Nanobody mutants against a Methanomicrobiales plasmid stabilization system protein

The starting design was a 122-residue nanobody that sat against its target, a plasmid stabilization system protein from Methanomicrobiales, mainly through CDR1, with CDR2 and CDR3 adding polar contacts. All structures here were predicted, and every verdict on binding was computed from them, not measured.

Target sequence: MTFAVLFRQSAADFLHSLPEKSQRIITAKLAILRIDPYPGSGGDKERLNTDDTEVFRLHIGRTFTAIYLIHTDRNRVEITHLMTIEQAHKRYGRL

Starting nanobody: QVQLVESGGALVQPGGSLRLSCAASGFFIEFSEMRWYRQAPGKEREWVATISDDGSSTAYEDSVKGRFTISRDDARNTVYLQMNSLKPEDTAVYYCAKKKSLPPGPGAPFSWGQGTQVTVSS

Co-folded model of the target and the binder:
């Protein structure tokens, strides 16, 4: 089973603001979500500690984090945000 | 735990304006559909406005279209309802609601605040 990976506009804008090398690295890493978006043995994917909403993060190298939702009923992964690891910790690490 | 705290309700004269706020904690509003409801004395709670989880879509009950605006500030984790051209018929307790993500039972379950009283009277 595979998932379509879709971007919110803000995540797409962030991606396109980066140098082409960074865009390629991020896009390549996000491709793993097409096959397996759930946290497991890899350790780079993690569920954020939220209420009933399942929100996930994927670390990309040592610099970036993708925040995403899994829409199981439609086989879709929605990338809601791309940001630096530092930014993600500041906004979401308090949960 | 999810908490929603409404504020900004007041007594105003017809034609006046109010801005209601809904401070959210225990979740991030940018991942949830948020709504305003209202309940007048002796009436059922009724839907007023919706903002989608990504903030790209809003919807309004017909009697408030053009007068009320739902918005949000993700950084402050707060939802707003700007109410203009208020009428006596707008008198109600206004509730902020978060749509739950888990499969709902009958009535599409929501998390609710305690409400804020809006009274429009001369």
């Amino acid at each position: 089973m595979t998932f379509a990976v879709l971007f919110r506009q803000s995540a797409a804008d962030f991606l396109h603001s980066l140098p082409e090398k960074s865009q390629r690295i991020i896009t390549a890493k996000l491709a793993i979500l097409r096959i397996d978006p759930y946290p497991g043995s890899g350790g780079d994917k993690e569920r954020l500690n939220t209420d009933d909403t399942e929100v996930f993060r994927l670390h990309i190298g040592r610099t970036f984090t993708a925040i995403y939702l899994i829409h199981t009923d439609r086989n879709r992964v929605e990338i809601t945000h791309l940001m630096t690891i530092e930014q993600a910790h500041k906004r979401y690490g308090r949960l | 735990q999810v908490q929603l705290v409404e504020s900004g309700g007041a007594l105003v004269q017809p034609g006046g304006s109010l801005r209601l706020s809904c401070a959210a904690s225990g979740f991030f509003i940018e991942f949830s559909e948020m709504r305003w409801y209202r309940q007048a004395p002796g009436k059922e709670r009724e839907w007023v406005a919706t903002i989608s989880d990504d903030g790209s879509s809003t919807a309004y009950e017909d009697s408030v279209k053009g007068r009320f605006t739902i918005s949000r500030d993700d950084a402050r984790n707060t939802v707003y309802l700007q109410m203009n051209s208020l009428k006596p018929e707008d008198t109600a307790v206004y509730y902020c609601a978060k749509k739950k993500s888990l499969p709902p039972g009958p009535g599409a379950p929501f998390s609710w605040g305690q409400g804020t009283q809006v009274t429009v009277s001369s």

Numbering runs sequentially along each chain, not by an antibody scheme. Binder F31 lay on a largely hydrophobic patch of the target's strands, while binder F28 and E30 met the target's helical R91 and Y92. Binder K98, S101 and L102 faced an acidic target loop containing D51, D52 and T53. Each mutant was made from, and compared with, the working design, meaning the best nanobody up to that point.

G26Y replaced a CDR1 glycine that only grazed target D51. Computed binding went down sharply. The mutant could not be placed reliably on the target, perhaps because the start of this loop needs the small size or backbone freedom of glycine.

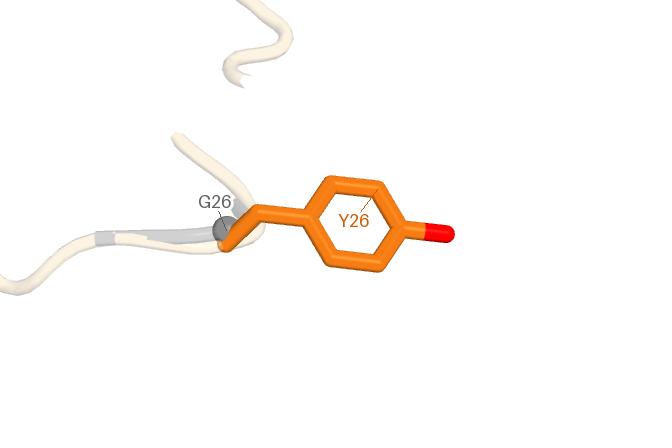
G26Y on the earlier pose, old side chain gray and new orange, with no target residue (blue in other close-ups) near enough to draw. Dashes in these pictures mark polar contacts in a single prediction; the discussion ignores those that don't recur across predictions.

F31S+S32T+S101D altered two loops. Binder F31 had rested against target V55, I67, L69, T80, H81 and Y92, S32 had brushed target T53, and S101 had hydrogen-bonded to target D52 and T53. The combination was predicted to be strongly deleterious, and no dependable binding mode emerged. Taking an aromatic ring off the hydrophobic patch was a plausible cause, though it was not tested alone.

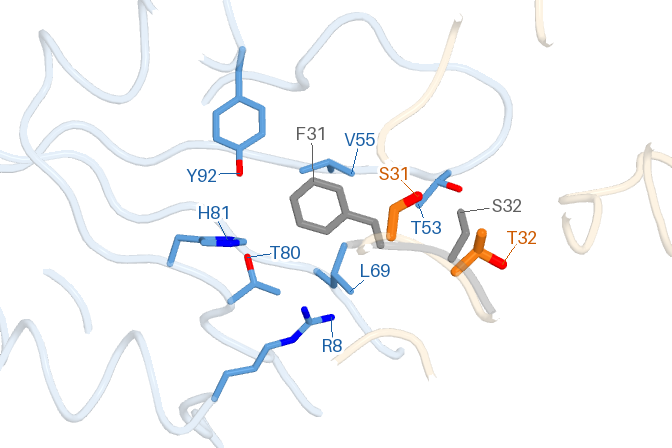
F31S and S32T on the earlier pose, with target R8, T53, V55, L69, T80, H81 and Y92.

G26R+E30K changed the glycine near target D51 and a glutamate that formed a salt bridge with target R91 and hydrogen bonds with target Y92 and R8. This mutant was far inferior by the score, and its placement was uncertain. Lysine would probably be repelled by the two target arginines, and losing the glycine may also have hurt.

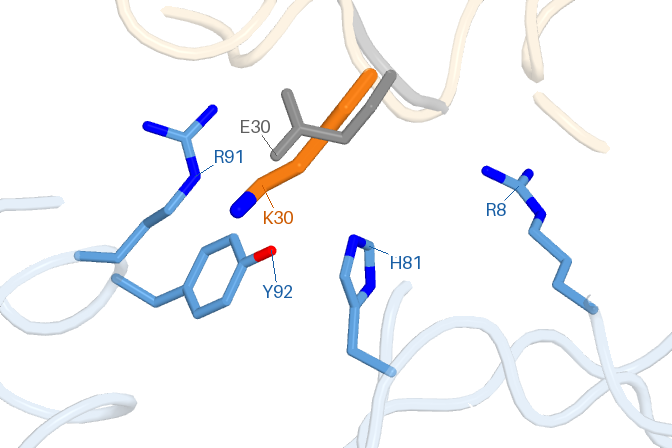
E30K on the earlier pose, with target R8, H81, R91 and Y92.

In F28L+K98Y, the original phenylalanine had leaned on target R91 and Y92, and the lysine had paired with target D51 and D52. The pair was computed to be highly unfavorable. No convincing complex formed, which could reflect reduced packing at the helix, the loss of a positive charge at the acidic loop, or both.

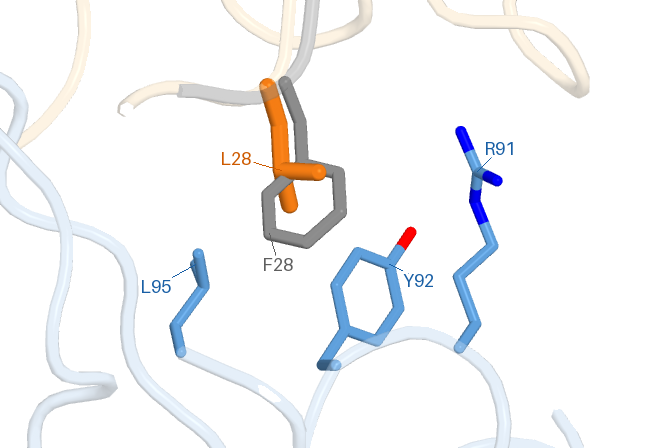
F28L on the earlier pose, with target R91, Y92 and L95.

D54Y+S101H replaced a CDR2 aspartate lying against target R8, near the like-charged target E78, and the serine bonded to target D52 and T53. Computed binding fell steeply, leaving no reliable pose. Either ring may have been too bulky for its polar site.

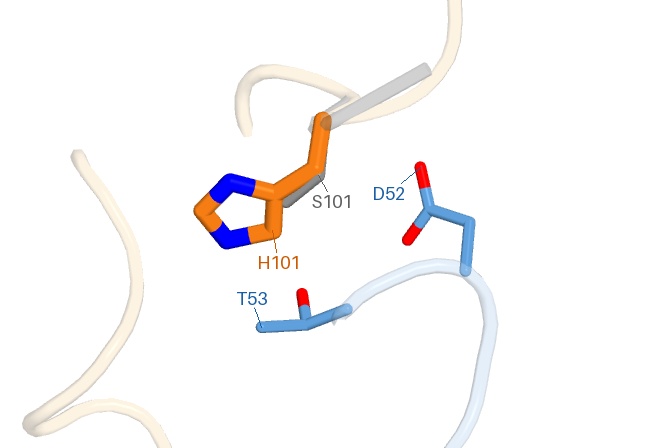
S101H on the earlier pose, with target D52 and T53.

F28L+E30D shortened both CDR1 side chains that engaged target R91 and Y92. It was predicted to be very deleterious, and the nanobody found no settled position. Since both substitutions preserved the general chemistry, reach and shape probably mattered at one or both sites.

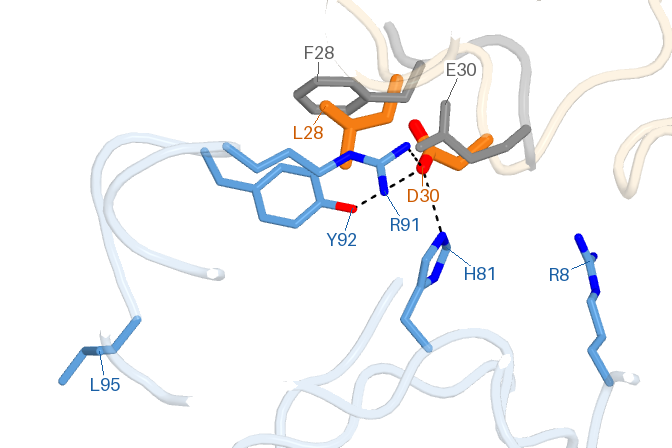
E30D and F28L, with target R8, H81, R91, Y92 and L95.

F28W+S101N+P109R changed the phenylalanine on target R91 and Y92, the serine at target D52 and T53, and a CDR3 proline with no lasting target contact. Computed binding went up, and this became the working design. Binder W28 reached target L48, T50, V55, Y92 and L95 and hydrogen-bonded to the backbone of target R91. Binder N101 kept the serine's hydrogen bonds, and R109 made no stable contact. Meanwhile, binder K98 lost its bridge to target D51, and binder L102 left target D52. The larger indole covering more hydrophobic surface was the likeliest explanation, although the three substitutions were not separated.

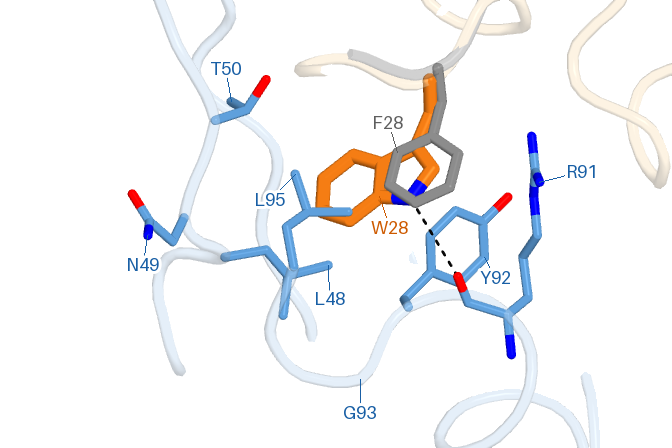
F28W, with target L48, N49, T50, R91, Y92, G93 and L95.

K98W removed the lysine that still formed a salt bridge with target D52. The mutant was far inferior by the score and had no trustworthy pose. As a single substitution, it suggested that the acidic loop needs a flexible, positive partner here and tolerates a bulky neutral ring poorly.

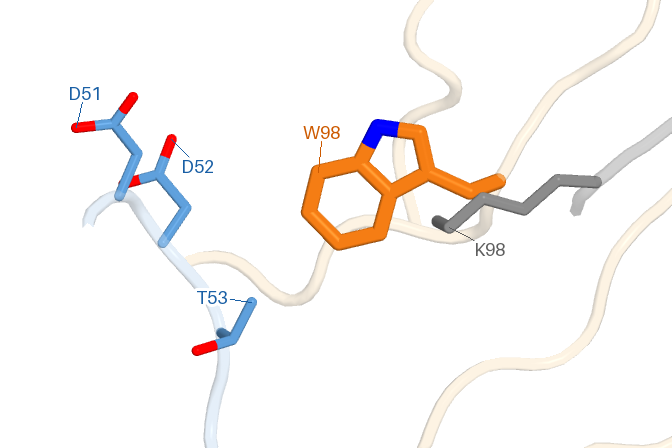
K98W, with target D51, D52 and T53.

S32G+L102V trimmed a serine that skimmed target T53 and a leucine that no longer held the target. The pair was predicted to be neutral and was not kept. Neither new residue made a lasting contact. The backbones of binder Q1 and V2 gained hydrogen bonds to target D51, and binder D54 was no longer close to target E78, without net benefit.

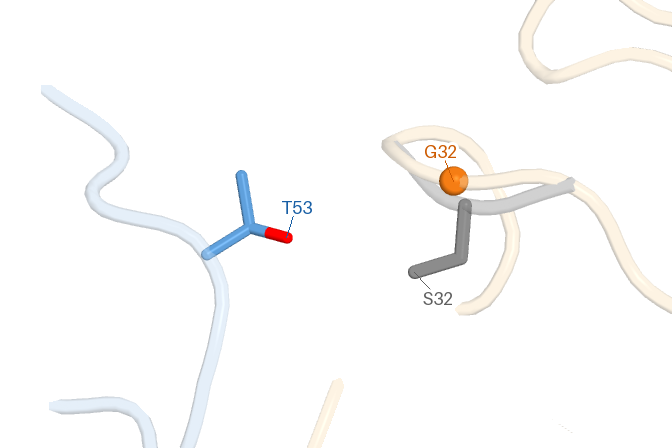
S32G, with target T53.

P104R exchanged a CDR3 proline that had no consistent contact with the target. It was computed to be favorable and was carried forward. The arginine found no steady partner either, while binder V2 lost its contact with target D51, W28 its contact with target T50, and N101 its hydrogen bond to target T53. The contacts did not explain the gain.

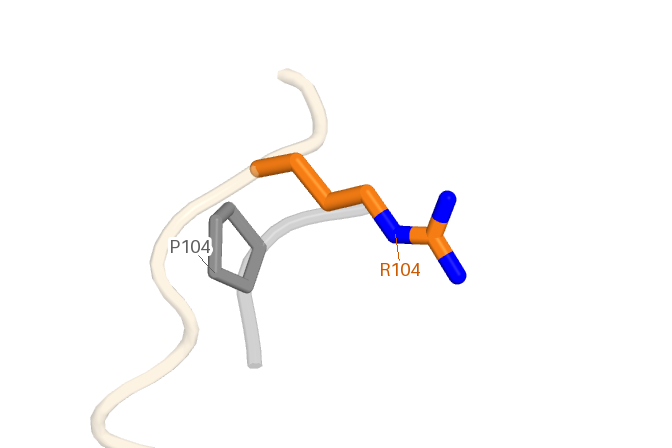
P104R, with no target residue near enough to draw.

E30I replaced the glutamate that bridged to target R91, lay against target H81 and Y92, and hydrogen-bonded to target Y92 and R8. Computed binding dropped a long way, and no clear pose remained. An isoleucine side chain offers neither charge nor hydrogen bonding, so this basic site probably depends on the carboxylate.

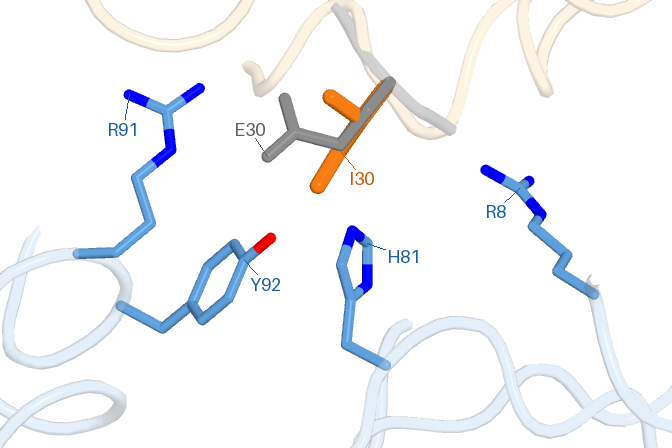
E30I on the earlier pose, with target R8, H81, R91 and Y92.

G26I+W28Y+K100F altered a glycine in light contact with target D51 and L95, the tryptophan seated on target L48, N49, V55, Y92 and L95, and a lysine just reaching target D52. The set was computed to be strongly unfavorable. With no reliable complex the cause stayed open, though the result echoed the earlier replacements of binder G26.

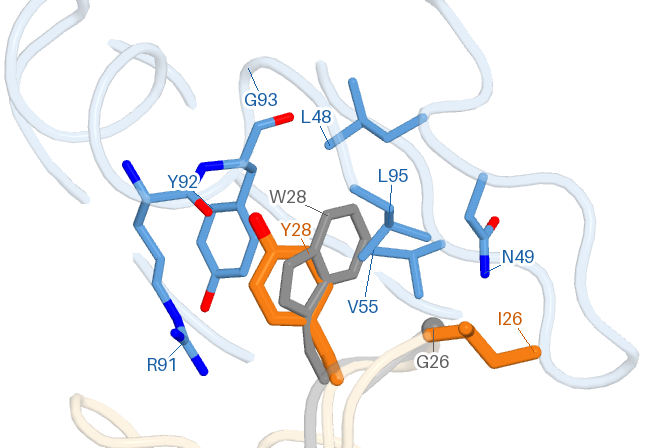
W28Y and G26I on the earlier pose, with target L48, N49, V55, R91, Y92, G93 and L95.

W28Y+G105S changed the same tryptophan along with a CDR3 glycine that had no regular target partner. This mutant was inferior by the score. Binder Y28 touched target T50 and Y92 and hydrogen-bonded to the latter's backbone, but gave up target L48, N49, V55 and L95. Binder F27 and K98 regained contact with target D51, apparently too little to offset the smaller ring's reduced hydrophobic coverage.

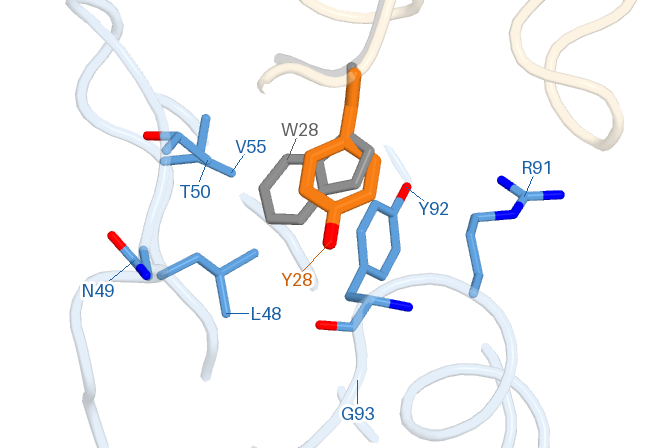
W28Y, with target L48, N49, T50, V55, R91, Y92 and G93.

D54W+K100H replaced the aspartate resting on target R8 and the lysine at the edge of target D52. It was predicted to be severely deleterious, with no well-defined placement. A large ring may fit poorly beside target R8, but the histidine's share was unknown.

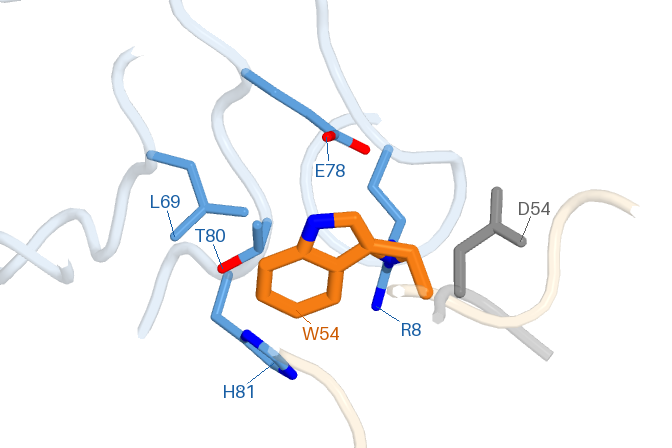
D54W, with target R8, L69, E78, T80 and H81.

A108I enlarged a CDR3 alanine that made no sustained contact with the target. Computed binding was essentially unchanged, and the working design stayed as it was. The isoleucine likewise failed to engage the target, which probably explained its lack of effect.

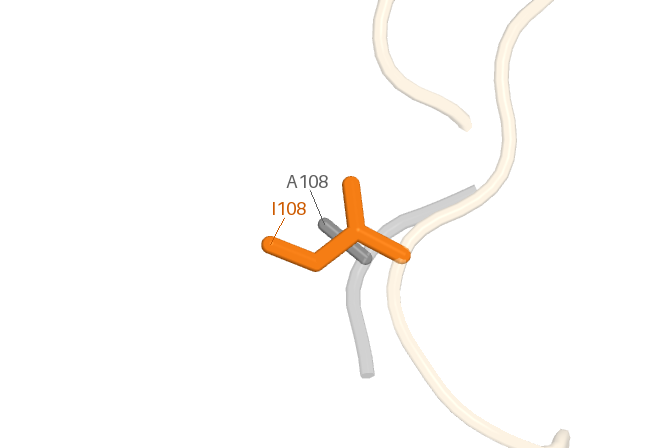
A108I, with no target residue near enough to draw.

S32V+A108I combined that substitution with a change to the serine that grazed target T53. The pair was predicted to be beneficial and became the working design. Binder V32 and N101 now pressed against target T53, and binder F27 and K98 recovered their packing and salt bridge, respectively, with target D51. Since I108 still lacked a partner and had been neutral alone, the valine probably supplied the gain, perhaps by meeting the threonine's methyl group and steadying the target loop.

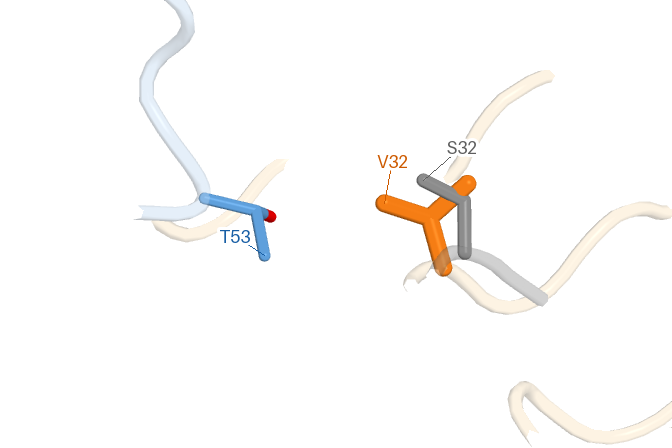
S32V, with target T53.

D54W+K98Y removed the aspartate near target R8 and E78 and the lysine bridging target D51 and D52. Computed binding went down drastically, and the pose became uncertain. Losing the salt bridges was a likely contributor, although aromatic residues at either position had already accompanied large losses.

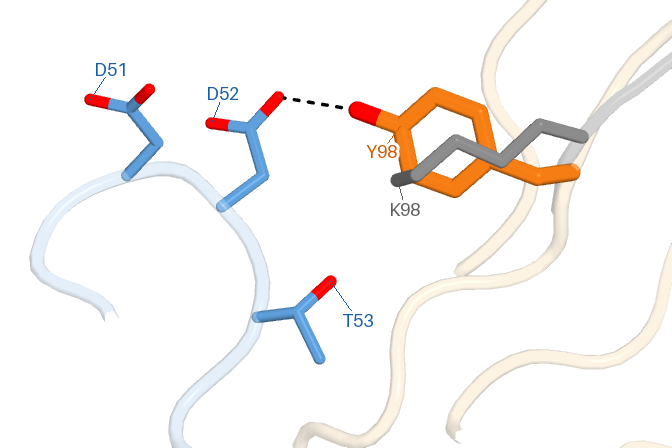
K98Y, with target D51, D52 and T53.

G26H+K98N changed the glycine bordering target D51 and the same bridging lysine. The mutant proved far inferior by the score and gave no credible complex. Asparagine is compact and polar but cannot form a salt bridge, so lost charge may have mattered, though replacing the glycine could have been enough.

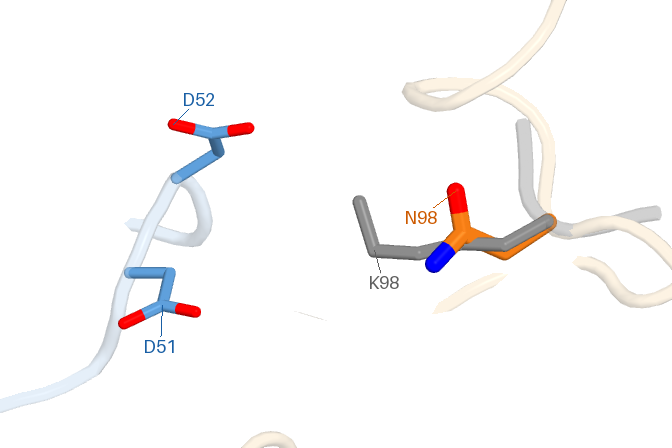
K98N, with target D51 and D52.

D53P+D54E+N101S altered two aspartates near target E78, the second also touching target R8, and the asparagine held against target D52 and T53. It was computed to be highly unfavorable. The backbone of binder P53 hydrogen-bonded to target R8, E54 stayed against that arginine, and S101 bonded to target D52 and T53, while binder F27 lost target D51. These modest changes did not account for so large a drop, though proline may have strained CDR2.

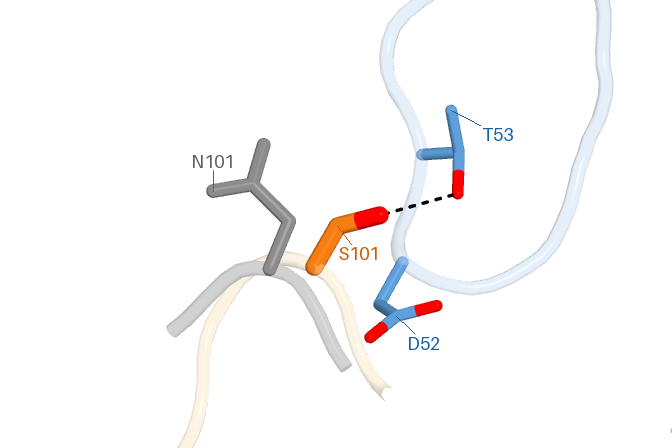
N101S, with target D52 and T53.

The best design overall was therefore F28W+S32V+S101N+P104R+A108I+P109R. It was far superior to the starting nanobody by the score, and its interface was predicted with confidence.

Final nanobody: QVQLVESGGALVQPGGSLRLSCAASGFWIEFVEMRWYRQAPGKEREWVATISDDGSSTAYEDSVKGRFTISRDDARNTVYLQMNSLKPEDTAVYYCAKKKNLPRGPGIRFSWGQGTQVTVSS

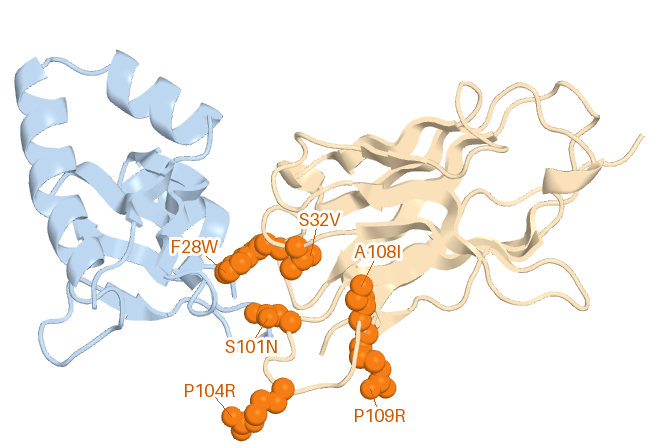
The final complex, with the target pale blue, the binder pale orange and side chains that differ from the start as orange spheres.

For this target, the predictions favored an interface carried by CDR1. That meant tryptophan at binder position 28 to span target L48, V55, Y92 and L95, glutamate at 30 to reach target R91 and Y92, phenylalanine at 31 on the hydrophobic strand patch, and valine at 32 against target T53. In CDR3 they favored lysine at 98 opposite target D51 and D52, and a compact polar residue such as asparagine at 101. Arginine at 104 helped for no evident structural reason, while the substitutions at 108 and 109 had no demonstrated benefit of their own. The predictions argued against replacing binder G26 with a large residue, removing the charges of binder E30 or K98, and, on evidence from combined substitutions only, shrinking the aromatics at 28 and 31 or putting proline at 53 or large rings at 54.